Mutating a helical minibinder against a DUF7522 family protein

The binder covers a surface of strands, flanking helices and a loop on a DUF7522 family protein from Haladaptataceae. The target sequence may be one domain of that protein.

Target: MRERVNRLADELKTELGDDIHGVFYGDFVHADYSVSYLHEGVQESFTPAEIRTLVDVVVDEQIVPHDHDELTHLLGDLDFTIRSFENSTHFLVWNSMENEGVFVGTSSDPTCFTPTVAALHSLVLHD

Starting binder: MTKEEIEELKEEFREIIFDTYSAINRFARDNPEEEETIDEMLEAFFGIYRAQEEIIKELREAQ

This is the structural model for those sequences.
């Protein structure tokens, strides 16, 4: 998983340039996660504590959903979630069986959606 | 340095980054009251992260 996430980060840096803001990976529930990429502009704009808070808050809001047994039964497993903010877009893949996930942050530019989704989908298929 | 050697170095750097940041996060989880220590560890970590990125950039540009 670590190597595959690092390749994903490299791909997104190539495709998105400065619009890729960060890639984090691991067990967000138990605070056992790390960083694959963090854009220099994010490091200049936020303290390290604020960066951790941004990731933790978004992960908590997207990892602790209501029980969706009926929805999962009807539609299949949830692959990933997207939250679009005024200044950024956040993508989360979470595997509750392994307690493992990938968080990707991009600019709010909608042109980021397709490359980011394609990369995350490729990661899930090769798991 | 060859292209292959530069990429091997980057992978070694990435292993260090992953292990270090995750260790800091575990320390912070277990010791949330140690705010100043955690901040100091994170500042040092991102200093290392930026230095590693600059080293790789310079090596690639020298190719």
């Amino acid at each position: 998983m670590r190597e595959r996430v690092n390749r994903l980060a490299d791909e997104l840096k190539t495709e998105l340039g400065d619009d890729i803001h960060g890639v984090f990976y691991g067990d967000f529930v138990h605070a056992d996660y790390s960083v694959s990429y963090l854009h220099e502009g994010v490091q200049e704009s936020f303290t390290p504590a604020e960066i951790r808070t941004l990731v933790d808050v978004v992960v908590d809001e997207q990892i602790v959903p209501h029980d969706h047994d009926e929805l999962t039964h009807l539609l299949g497993d949830l692959d990933f979630t997207i939250r679009s903010f005024e200044n950024s877009t956040h993508f989360l893949v979470w595997n509750s069986m392994e307690n493992e996930g990938v968080f990707v942050g991009t600019s709010s530019d909608p042109t980021c959606f397709t490359p980011t989704v394609a990369a995350l989908h490729s990661l899930v298929l090769h798991d | 340095m060859t292209k292959e050697e530069i990429e091997e170095l980057k992978e070694e750097f990435r292993e260090i980054i992953f292990d270090t940041y995750s260790a800091i996060n575990r320390f912070a989880r277990d010791n949330p009251e140690e705010e100043e220590t955690i901040d100091e560890m994170l500042e040092a970590f991102f200093g290392i992260y930026r230095a590693q990125e600059e080293i790789i950039k310079e090596l690639r540009e020298a190719q």

All structures and binding effects here are computed, and none is measured in an experiment. Each trial mutates the binder and compares the result with the reference, the best design so far.

1. Problem: Binder F18, in the first helix, packs against target R2, Y25 and S34, with a backbone hydrogen bond to S34. What does F18N do? Solution: It is predicted to impair binding. Asparagine keeps the backbone bond and hydrogen-bonds to target Y25, but no longer packs on S34. It may be too short to make up for the ring.

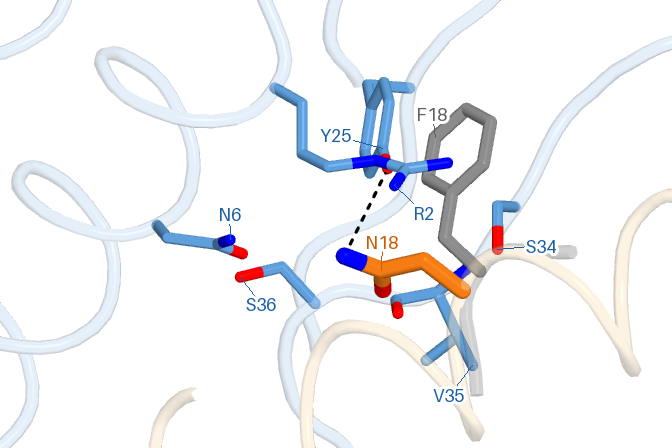
F18N beside target R2, Y25 and S34, with the old side chain gray, the new one orange and target residues blue. In every panel, a dashed line is a polar contact in that particular model; the text counts only contacts that most of the models share.

2. Problem: Binder E53, in the second helix, only grazes target K13. How does E53P fare? Solution: Predicted binding is far weaker, and no reliable bound arrangement emerges. Proline cannot donate a backbone hydrogen bond, so it probably disrupts the helix.

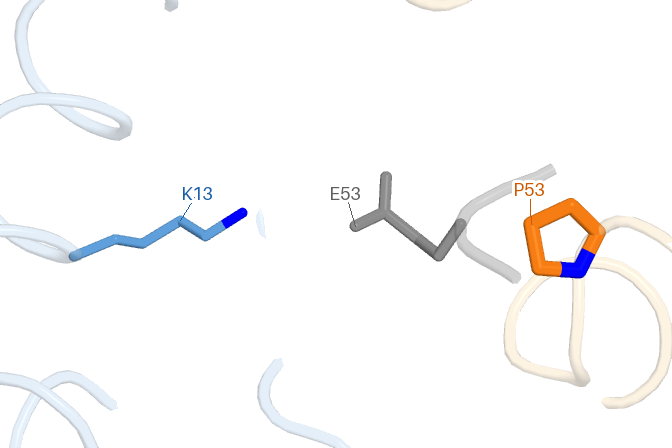
E53P laid onto the earlier design's pose, near target K13.

3. Problem: Binder E11, in the first helix, brushes target N6. What follows from the charge reversal E11K? Solution: It is predicted to be tolerated, with no clear change. Lysine merely brushes target E3, suggesting that the position is too peripheral for this swap to matter. The reference retains E11.

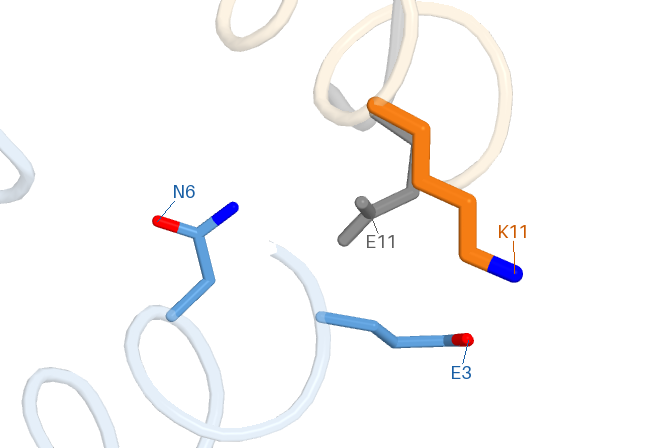
E11K near target E3 and N6.

4. Problem: Binder D39, in the second helix, has slight contact with target A49. What happens with D39N? Solution: Predicted binding is about the same, and the mutation is not kept. Asparagine is equally marginal to the interface, so the lost charge seems to contribute little.

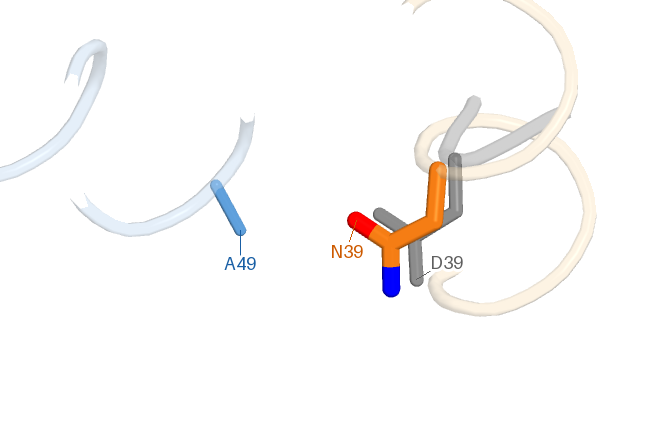
D39N near target A49.

5. Problem: Binder I17, in the first helix, lightly touches target S34 and V35. What is the effect of I17V? Solution: The calculation is neutral, so isoleucine stays. Valine makes the same faint contacts, and the missing carbon apparently matters little.

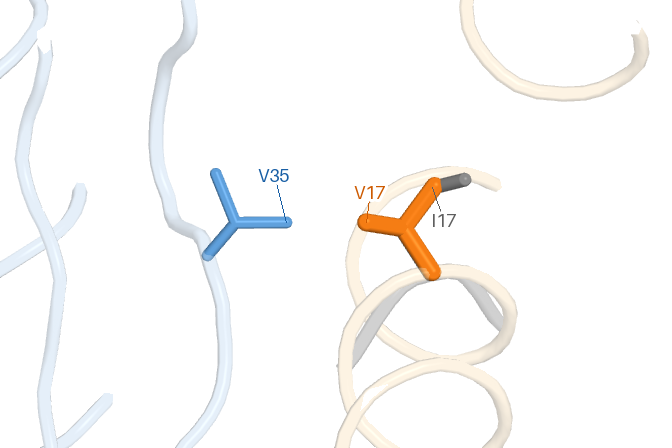
I17V near target V35.

6. Problem: Binder Y49, in the second helix, hydrogen-bonds to the backbone of target L38 and rests against Q43. How does Y49F compare? Solution: It is predicted to be damaging. The ring now lies against target V35 and Y37, without the bond to L38. The hydroxyl probably anchors this side chain, although contacts also shift along the first helix.

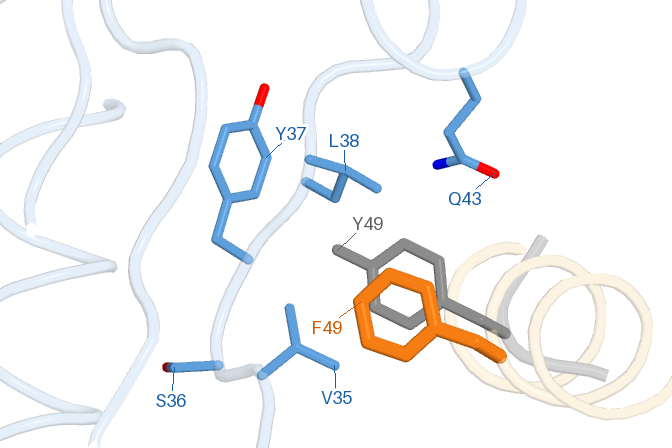
Y49F among target V35, Y37, L38 and Q43.

7. Problem: Binder L42, in the second helix, sits against target P48 and R52. What does L42R bring? Solution: The calculation disfavors it. Arginine keeps both contacts but places a positive charge beside target R52, making repulsion a likely cause.

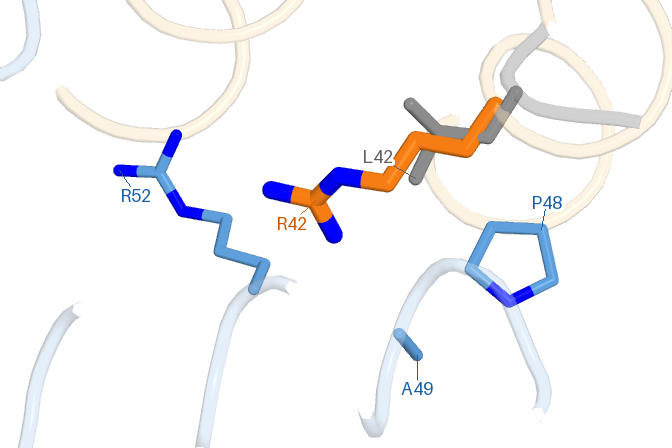
L42R beside target P48, A49 and R52.

8. Problem: Binder F46, one turn further along, packs against target L38 and P48. What comes of F46L? Solution: Predicted binding is weaker. Leucine still meets target P48 but loses L38, suggesting that the larger ring is needed to span these nonpolar residues.

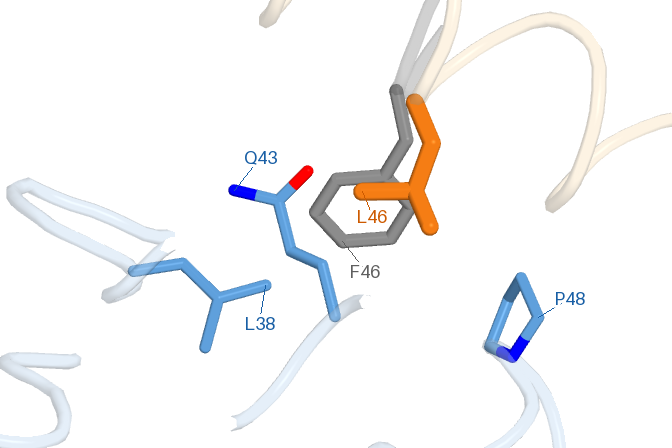
F46L with target L38, Q43 and P48.

9. Problem: Binder R29, in the first helix, hydrogen-bonds to the backbone of target H30 and leans on A31. What does R29I do? Solution: It is predicted to impair binding severely. Isoleucine keeps the contact with target A31, but its side chain cannot hydrogen-bond. The arginine probably secures this end of the helix to the target loop.

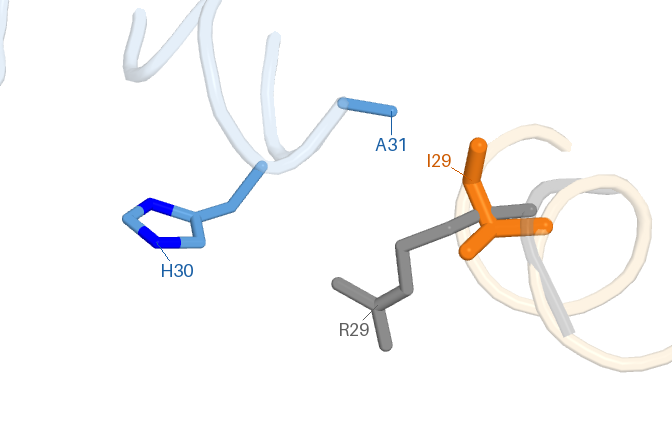
R29I beside target H30 and A31.

10. Problem: Binder F18 lies against target R2, Y25 and S34 and bonds to S34 through the backbone. How does F18Q fare? Solution: It is predicted to be advantageous and becomes the reference. Glutamine hydrogen-bonds to target R2, N6 and Y25, packs on Y25 and V35, and preserves the backbone bond. Being one carbon longer than asparagine, it plausibly reaches polar partners that the shorter amide misses.

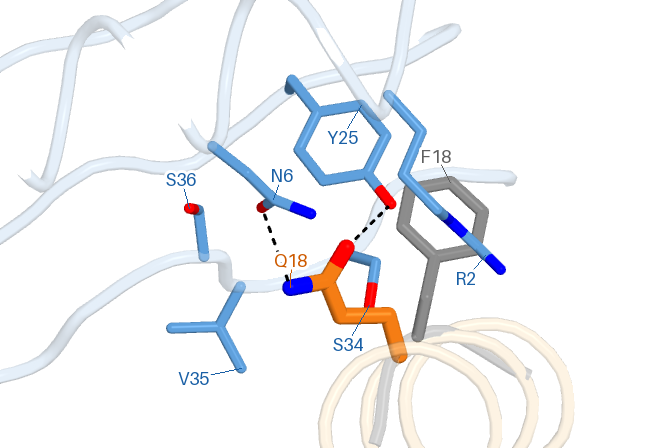
F18Q among target R2, N6, Y25, S34 and V35.

11. Problem: Binder R14, in the first helix, packs against target N6 and forms a salt bridge with D10. What follows from R14D? Solution: Predicted binding is weaker. Aspartate only skims target R2 and N6, and binder Q18 loses its bond to R2. Losing the salt bridge is a likely cause.

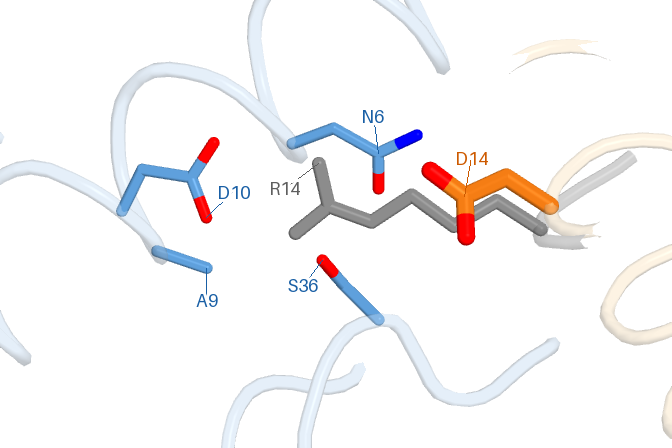
R14D near target N6 and D10.

12. Problem: How does the uncharged R14N compare with the arginine that contacts target N6 and D10? Solution: It is disfavored by the calculation. Asparagine hardly reaches target N6 and forms no salt bridge. Avoiding a negative charge is apparently not enough.

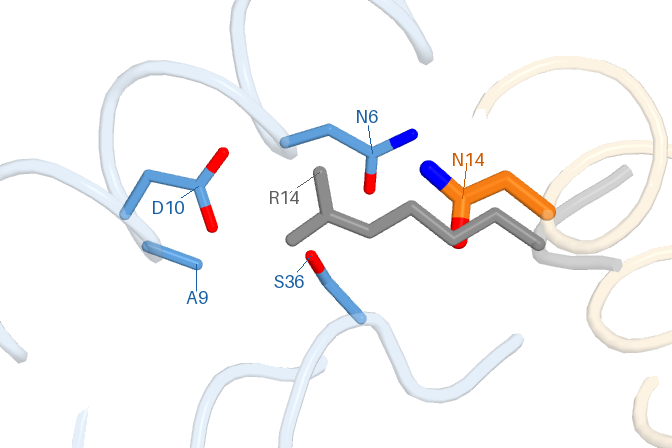
R14N near target N6 and D10.

13. Problem: R14Y puts an aromatic ring where binder R14 meets target N6 and D10. What is the result? Solution: It is predicted to be very damaging. Tyrosine packs on target N6, but the salt bridge and binder Q18's bond to target R2 disappear. The rigid ring may fit poorly, though the contacts do not explain the size of the drop.

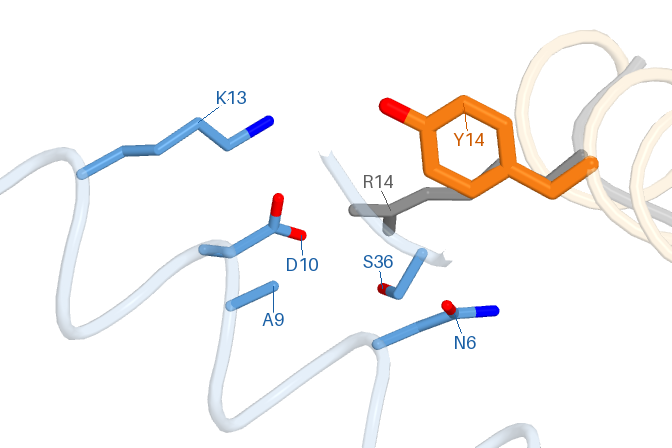
R14Y near target N6, D10 and K13.

14. Problem: In the current reference, binder K10, in the first helix, forms a salt bridge with target D10 while lying near the like-charged target K13. What does K10M do? Solution: It is predicted to impair binding. Methionine finds no lasting target contact, and binder Q18 loses its bond to target R2. The attraction to D10 probably outweighs the repulsion from K13.

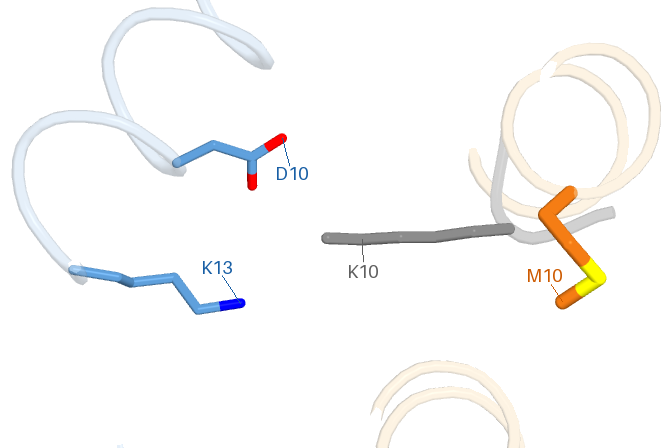
K10M near target D10 and K13.

15. Problem: Binder Q18 hydrogen-bonds to target R2, N6 and Y25 and packs on Y25 and V35. How does Q18H compare? Solution: The calculation disfavors it. Histidine retains the bond to target R2 and the backbone bond to S34, but not those to N6 and Y25. Its ring seems unable to match glutamine's flexible reach.

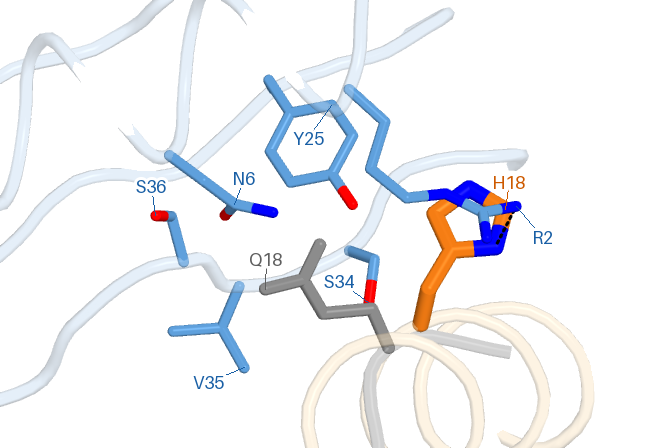
Q18H among target R2, N6, Y25 and S34.

16. Problem: What happens when R14E replaces the arginine contacting target N6 and D10 with a longer acid than aspartate? Solution: Predicted binding is weaker. Glutamate packs on and hydrogen-bonds to target N6, but this apparently cannot compensate for the missing salt bridge to D10.

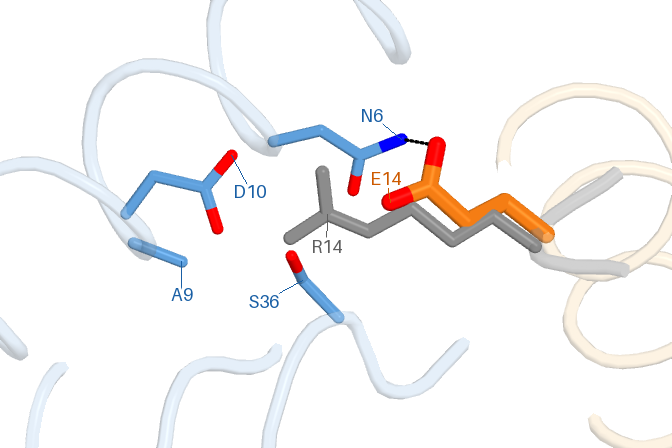
R14E near target N6 and D10.

17. Problem: In the current reference, binder I17 just grazes target S34. What is the effect of I17T? Solution: It is predicted to improve binding and becomes the reference. Threonine has the same faint contact, so the contacts do not explain the gain. Since the similarly sized valine was neutral in the starting design, polarity may matter more than size.

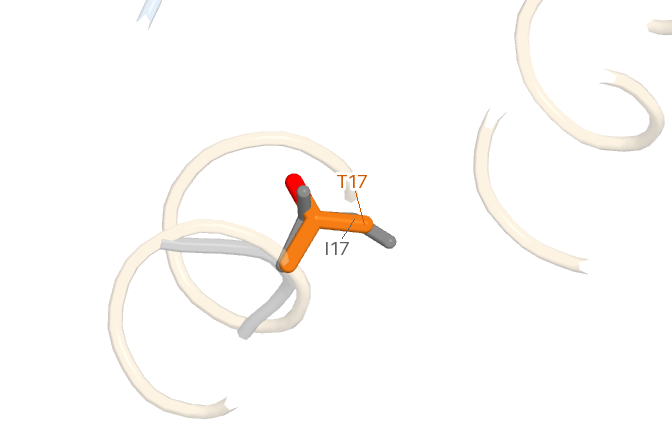
I17T, with no target residue close enough to be drawn.

18. Problem: With T17 in place, binder R14 still contacts target N6 and D10. How does R14Y fare in this setting? Solution: Predicted binding is again far weaker. Tyrosine packs on target N6 and now hydrogen-bonds to D10, but a neutral hydroxyl seems a poor substitute for a positive charge.

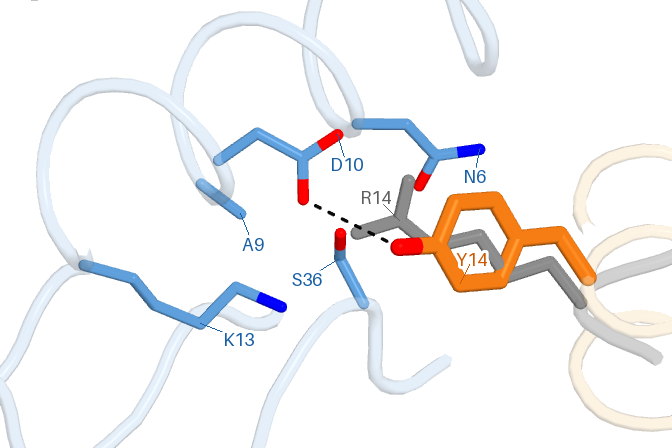
R14Y in the T17 design, near target N6, D10 and K13.

The best design overall carries F18Q and I17T. Its predicted binding is far stronger than that of the starting design, and its interface is modelled with confidence.

Final binder: MTKEEIEELKEEFREITQDTYSAINRFARDNPEEEETIDEMLEAFFGIYRAQEEIIKELREAQ

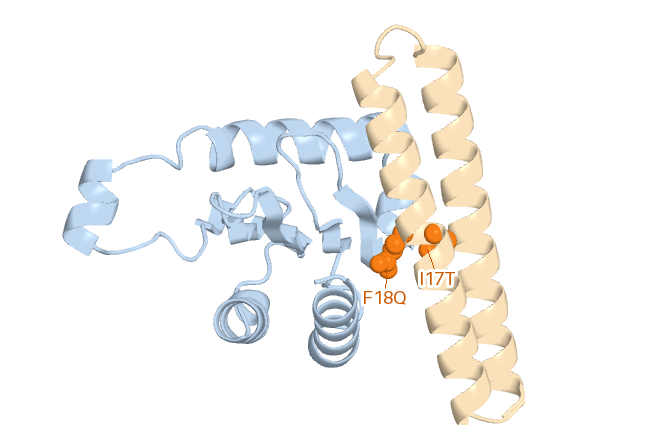
The final complex, with the target pale blue, the binder pale orange and the side chains that differ from the start as orange spheres.

Along the binder's first helix, the predictions favor long polar side chains: K10 and R14 for target D10, Q18 for target R2, N6 and Y25, and R29 for the backbone of target H30. They also favor threonine at binder position 17, for unclear reasons. Along the second helix, they favor leucine at 42 against target P48 and R52, phenylalanine at 46 across target L38 and P48, and tyrosine at 49, whose hydroxyl can reach the L38 backbone. Binder Y21 and F45 pack on the target strands, and D19, N25, R26 and R50 add polar contacts, but these positions remain untested.

The predictions disfavor removing the positive charges facing target D10, adding one beside target R52, shortening binder Q18 or replacing it with a ring, shrinking F46, giving up the backbone hydrogen bonds made by R29 and Y49, and placing proline at position 53 in the second helix.